Mutations in a minibinder designed against UPF0311 protein M529_05445 from Sphingomonadales

Target sequence: MTDDVARRSLLMAAPTVLLGGTLASPTQAAEASQLPPPRLDHAMRFNVLIGPAQELGQVDGVRKRIIPITGGMVEGPRLKGRILPGGADWQSIRADGTADILARYAIEAEDGTVISVINPGYRHGPAPVLARIAAGEDVDPALYYFRTTPRFEVAQDGPHAWLGRTIFLCTAARYRDHVRLDIFSVG

Starting binder sequence: EEGLSPEEIVDELEEEFSEEGIKVDLRDVYYILKNWYKAKNGLDPDEEISPEELYEALEEFLRELDEEEADGEFQTTDEFIKILLALAERLSQ

Here is the predicted structure of the unmutated complex.
Amino acid sequence: MTDDVARRSLLMAAPTVLLGGTLASPTQAAEASQLPPPRLDHAMRFNVLIGPAQELGQVDGVRKRIIPITGGMVEGPRLKGRILPGGADWQSIRADGTADILARYAIEAEDGTVISVINPGYRHGPAPVLARIAAGEDVDPALYYFRTTPRFEVAQDGPHAWLGRTIFLCTAARYRDHVRLDIFSVG
Amino acid sequence: EEGLSPEEIVDELEEEFSEEGIKVDLRDVYYILKNWYKAKNGLDPDEEISPEELYEALEEFLRELDEEEADGEFQTTDEFIKILLALAERLSQ
């Protein structure tokens, strides 16, 4: 019983004693060279409408095709708008089935600002999974790799200028008539 | 007859599917199978394959799908299998 009262009294006074102690963990010496880890915050979702593939065939030993972009939507939280028609994904398909993606298109924010998108990336996976996607099945995105690094060109003096000075990473899914993009800013 | 190339066979079948309201990128399926077959057999990536070789690729691919089903949950739809079997039938002519 007496020890409980003394311990409660000591705990009320203990904060001062802990500040006087030398703890190796709070010192900065061991962590002096560590860079801040990247943080990912969800910024935008794109729903990119696509048309039928335009096959070029083998071009200098590499399969090439063009996937037309016919429209779509941009949803927040950081930007809302629509995807303008007239762009495309210019794909080079490696012998191992890796798609080198290069999408080039424009979006229009709700305020009418036009923003240029340059979105390179990779899509690959097991041949059976890729064949199911090609056949138009809704395939679980966890079964294949589809990642991109979009860049934006935007008026430097407008409300969307932050897009032009932020690094983005994107996870994506391919469906029969659209591509879903979840775009994350790197903090 | 002269025989259609694998690409011509694939394009004809894709058009037939389209007329039935079935949207499939059968050209993409063809390229996936061709590259998969060439990799498994150590063939040059630039090498053309015959309709007979594409048929062999398709048979082997279907066998591997069956083995994956036996080893785990079956993920492939009946429509996908139907598409592959239709291609196999056309190639066997």

All structures and binding effects described here, however plausible, were computed rather than measured.

Candidate 1. With Asp28→Tyr + Phe80→Tyr, the binder was predicted to bind far less strongly. In the starting baseline, Asp28 in helix 2 formed salt bridges with target Arg63 and Arg65, while Phe80 in helix 4 lay against target Ala131, Arg132, Ala135 and Glu137. No reliable complex was obtained for the candidate, so its contacts were unknown. Added bulk at either site may have interfered.

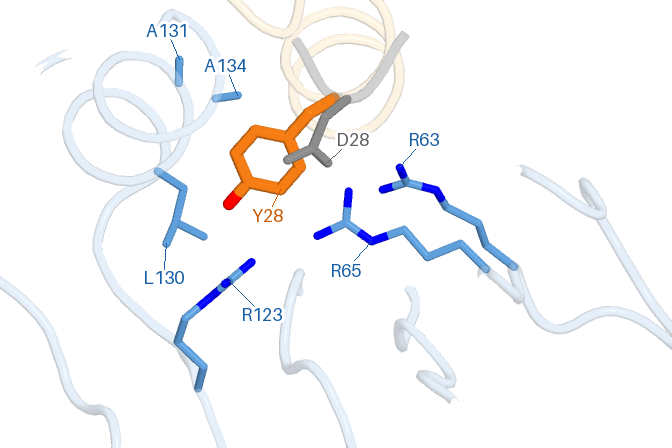
Asp28→Tyr overlaid on the baseline pose near target Arg63, Arg65 and Ala134, with the old side chain gray, the new one orange and target residues blue. Only one of the repeated predictions is pictured each time, with dashes for its possible hydrogen bonds; the discussion ignores those that don't recur across predictions.

Candidate 2. When Trp36→Met + Gln75→Trp was introduced, the predicted verdict was a large impairment. Met36 preserved the helix 2 contact with target Ala127. In the loop, however, Gln75 had made a backbone hydrogen bond to target Arg132, whereas Trp75 only grazed Arg132 and Glu137. Binder Val29 also lost contact with target Ala134. The bulky indole may have disturbed the loop, although the mutations were not separated.

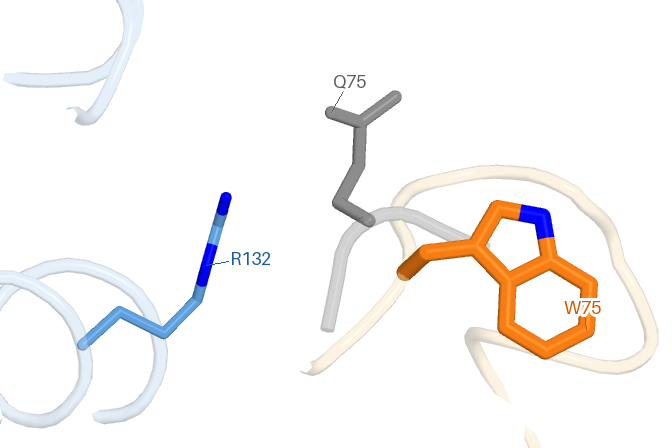
Gln75→Trp beside target Arg132.

Candidate 3. The consequence of Arg27→Val + Asp46→Asn for complex formation was a predicted gain. Arg27 in helix 2 had scarcely reached target Glu55 and Arg63, whereas Val27 packed against Glu55. Loop residue 46 only brushed target Gly61 in either form. Closer packing and removal of a positive charge near Arg63 offered a plausible explanation, though neither mutation was tested alone. This candidate became the baseline.

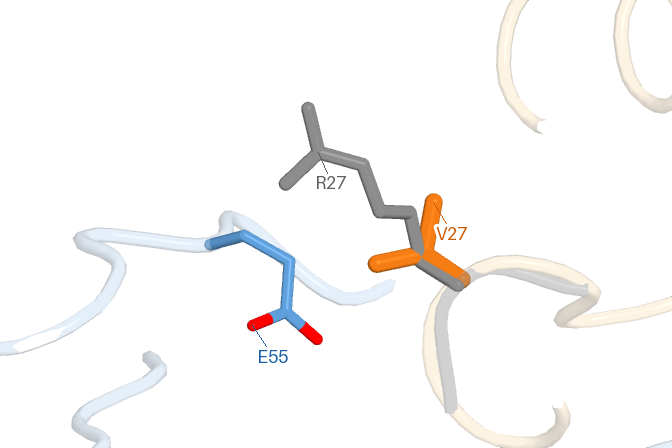
Arg27→Val beside target Glu55.

Candidate 4. Leu65→Phe + Phe74→Leu was examined next, and it diminished predicted binding. Leu65 in helix 3 had rested on target Pro128, and Phe65 reached Arg132 as well. In the adjoining loop, Phe74 had covered both of these target residues, but Leu74 retained only a marginal contact with Arg132. A ring at position 65 apparently did not substitute for one at 74. The baseline was retained.

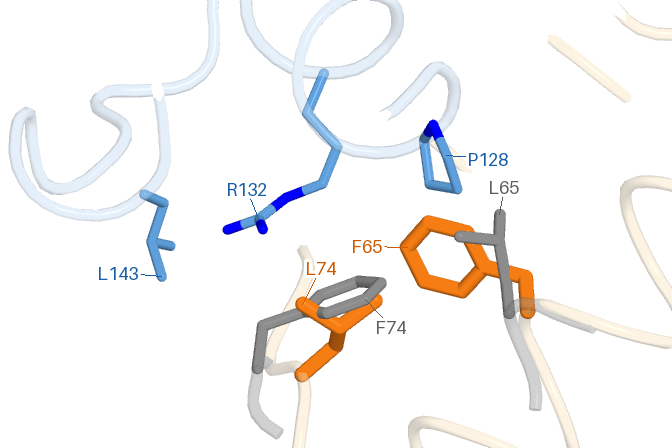
Leu65→Phe and Phe74→Leu near target Pro128, Arg132 and Leu143.

Candidate 5. With Glu53→Gln + Glu67→Ala, the modelled complex stayed about as strong as before. Neither helix 3 position made a persistent target contact before or after mutation, which probably explained why their negative charges were dispensable. The mutations were not carried forward.

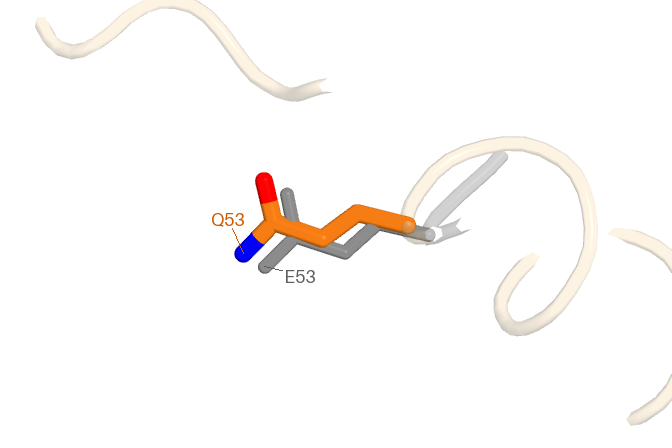
Glu53→Gln, with no target residue close enough to be drawn.

Candidate 6. Carrying Tyr31→Asp + Thr77→Ser, the binder was expected to bind about as strongly as the baseline. Tyr31 in helix 2 had packed against target Arg63, and Asp31 added a salt bridge to that contact. Loop residue Ser77, like Thr77, touched and hydrogen-bonded to target Glu137, but binder Gln75 lost its backbone bond to target Arg132. The changes may have offset each other, and neither mutation was kept.

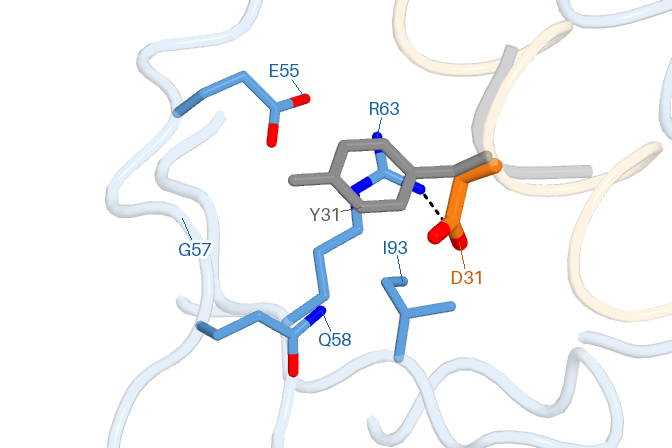
Tyr31→Asp near target Glu55, Gln58 and Arg63.

Candidate 7. For Leu65→Phe + Gln75→Arg, the computed verdict was impairment. Phe65 again extended from target Pro128 to Arg132, Arg75 preserved the backbone hydrogen bond to Arg132, and binder Thr76 gained a hydrogen bond to target Glu137. These contacts did not explain the decline. Crowding by Phe65 or repulsion between the two arginines remained possible, and the baseline stood.

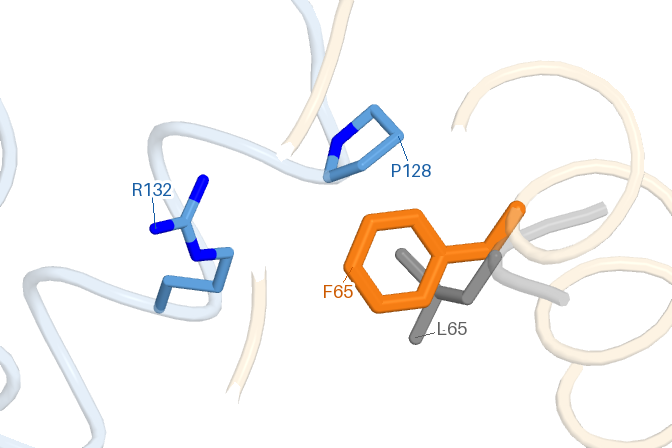
Leu65→Phe beside target Pro128 and Arg132.

Candidate 8. Asp28→Tyr + Asn35→Tyr, both in helix 2, produced a large predicted loss in complex formation. Tyr28 lay against target Arg65 and Ala134 but gave up the salt bridges to Arg63 and Arg65. Tyr35 packed on target Ala95, which Asn35 had only skimmed. Elsewhere, binder Asp25 gained contact with target Ala134, and binder Glu79 paired with target Arg176. Together with candidate 1, this suggested that an aromatic ring at position 28 suited the arginine pair poorly.

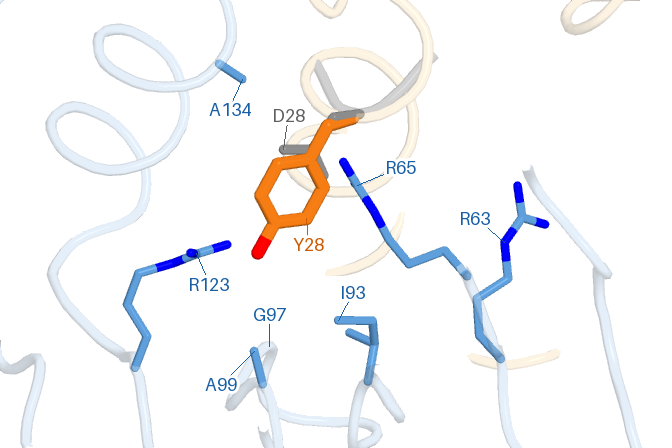
Asp28→Tyr near target Arg63, Arg65 and Ala134.

Candidate 9. When Lys23→Glu + Phe80→Thr was examined, predicted binding was essentially unaffected. Loop residue Lys23 had touched target Arg176 and bonded to it through the backbone, whereas Glu23 made only glancing contacts there. Thr80 gave up the ring's packing on target Ala131 and Ala135, stayed against Arg132 and hydrogen-bonded to Glu137. That polar contact may have compensated for the losses. The baseline was unchanged.

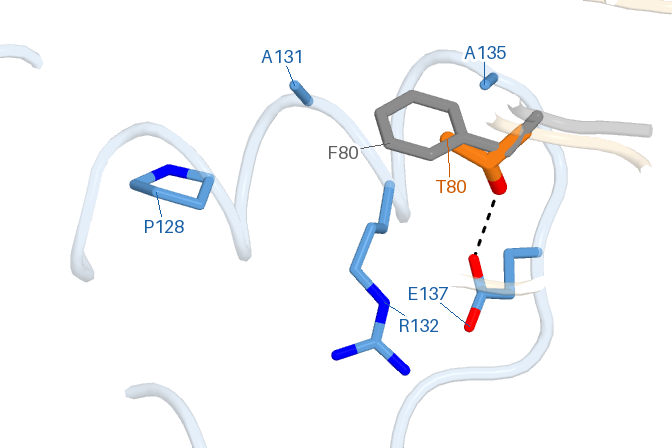
Phe80→Thr near target Ala131, Arg132, Ala135 and Glu137.

Candidate 10. Owing to Ile32→Tyr + Phe61→Val, the modelled complex weakened greatly. Ile32 in helix 2 and Phe61 in helix 3 had together covered target Ala127, Pro128, Leu130 and Ala131. Tyr32 hydrogen-bonded to target Arg123 but left Ala127, and Val61 made no lasting contact. Binder Leu65 also lost target Pro128, and Gln75 lost its bond to target Arg132. New contacts from binder Val29 and Glu79 did not offset what appeared to be a disrupted hydrophobic core of the interface.

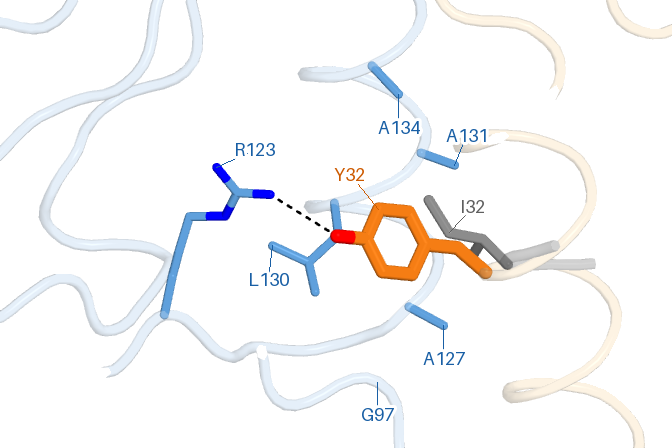
Ile32→Tyr near target Arg123, Ala127, Leu130 and Ala131.

Candidate 11. With Asp28→Gln + Asn35→Trp, the binder was predicted to bind about as strongly as the baseline. Gln28 replaced the salt bridges to target Arg63 and Arg65 with hydrogen bonds and stayed against Ala134. Trp35, reaching further than Asn35, bonded to the backbone of target Asp96 and packed on Asp96, Gly97 and Ala127. Position 28 thus seemed to need polar pairing more than charge, although Trp35 could have masked a cost. The pair was not adopted.

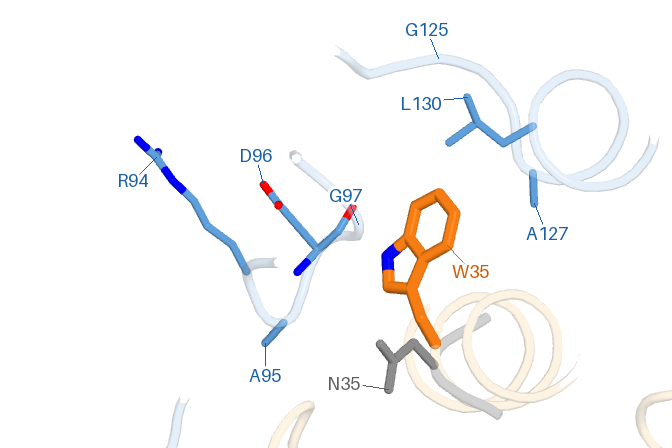
Asn35→Trp near target Ala95, Asp96, Gly97 and Ala127.

Candidate 12. On introduction of Glu68→Asp + Phe80→Trp, the predicted verdict was severe impairment. Glu68 in helix 3 had grazed target Pro128, and the shorter Asp68 made no stable contact. Trp80 still packed on target Ala131, Arg132 and Ala135, but binder Leu65, Gln75 and Thr77 lost interactions with target Pro128, Arg132 and Glu137, respectively. The larger ring may have displaced its neighbours, consistent with the results for Tyr80 and the smaller Thr80.

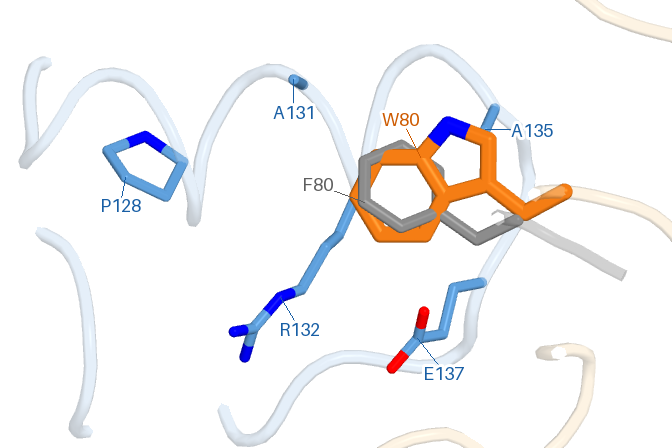
Phe80→Trp near target Ala131, Arg132 and Ala135.

Candidate 13. The computed consequence of the loop mutations Asp25→Glu + Thr76→Asp was a large loss in complex formation. Asp25 had formed a salt bridge with target Arg65 and a backbone-to-backbone hydrogen bond with Ala134, despite lying near Glu55. Thr76 had only brushed target Glu137. The candidate yielded no dependable binding geometry, so the cause was uncertain. Either mutation could have brought negative charge closer to a target glutamate.

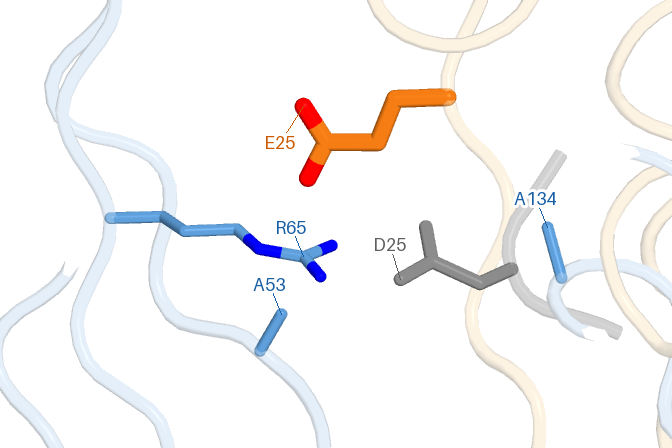
Asp25→Glu overlaid on the baseline pose near target Ala53, Arg65 and Ala134.

Candidate 14. Ser50→Thr + Glu68→Met was examined, and it enhanced predicted binding. Loop residue 50 had no sustained target contact in either form. Met68 packed against target Pro128, which Glu68 had hardly reached. A flexible nonpolar side chain probably suited the proline ring better than either carboxylate tried there, although an indirect contribution from Thr50 was not excluded. This candidate became the baseline.

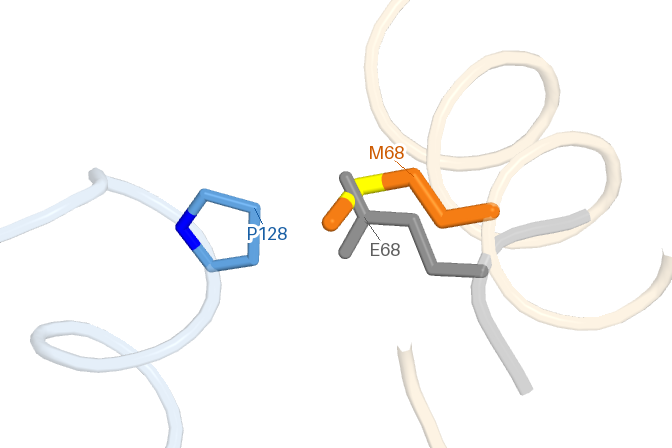
Glu68→Met beside target Pro128.

Candidate 15. Owing to Tyr31→Asp + Phe74→Leu, the modelled complex weakened. Asp31 again added a salt bridge to target Arg63, while Leu74 kept the contact with target Arg132 but lost Pro128. Binder Asn35 replaced Pro45 against target Ala95. Because Asp31 had been tolerated in candidate 6 and Leu74 also accompanied the decline in candidate 4, loss of the ring at 74 was the likelier cause. The baseline was retained.

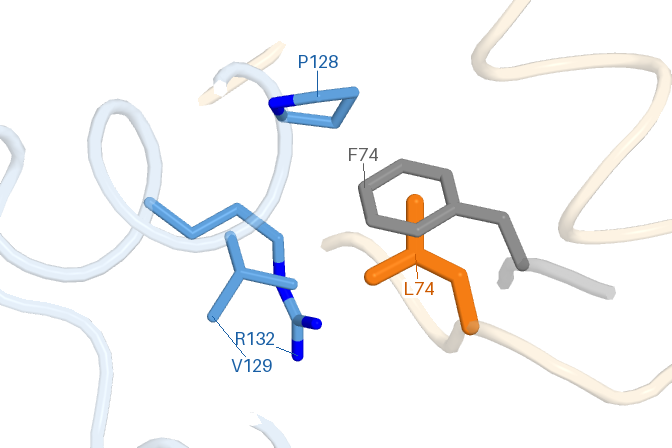
Phe74→Leu near target Pro128, Val129 and Arg132.

Candidate 16. With Tyr30→Lys + Leu65→Phe, the binder was expected to bind far less strongly. Tyr30 in helix 2 had made no regular target contact, and Leu65 had rested on target Pro128. No trustworthy complex emerged, so the new contacts could not be assessed. Every candidate carrying Phe65 had fared worse, suggesting a poor fit, although losing Tyr30 might also have unsettled the binder's fold. Neither mutation was kept.

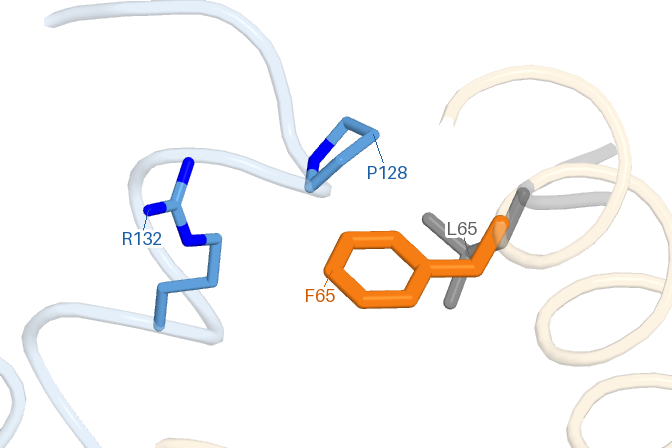
Leu65→Phe near target Pro128 and Arg132.

Candidate 14 was the best design overall. It differed from the starting binder by Arg27→Val + Asp46→Asn + Ser50→Thr + Glu68→Met, was predicted to bind more strongly, and had a confidently modelled interface.

Final binder sequence: EEGLSPEEIVDELEEEFSEEGIKVDLVDVYYILKNWYKAKNGLDPNEEITPEELYEALEEFLRELDEMEADGEFQTTDEFIKILLALAERLSQ

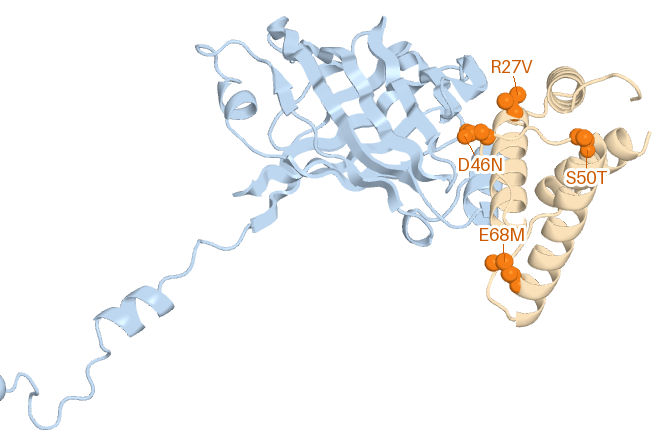
The final complex, with the target pale blue, the binder pale orange and side chains that differ from the start shown as orange spheres.

Overall, the predictions favored close nonpolar coverage of the target helix spanning Ala127 to Ala135. Binder Ile32 and Phe61 covered its Ala127 and Ala131, while Leu65, Met68 and the ring of Phe74 gathered around its Pro128. Binder Phe80 lay over target Ala131, Arg132 and Ala135, where a threonine also appeared acceptable. At the margins, both predicted gains included replacing a charged residue that scarcely met the target with a nonpolar one that packed against it, at binder positions 27 and 68.

Around this patch, the predictions favored polar partners: Asp25 for target Arg65, aspartate or possibly glutamine at 28 for target Arg63 and Arg65, and threonine or serine at 77 for target Glu137. They disfavored candidates with larger aromatic residues at binder positions 28, 32, 65, 75 or 80, smaller side chains in place of Phe61 or Phe74, or Glu25 together with Asp76. Additional salt bridges and hydrogen bonds did not reliably improve predicted binding. Because all mutations were made in pairs, these preferences for individual positions remained inferences.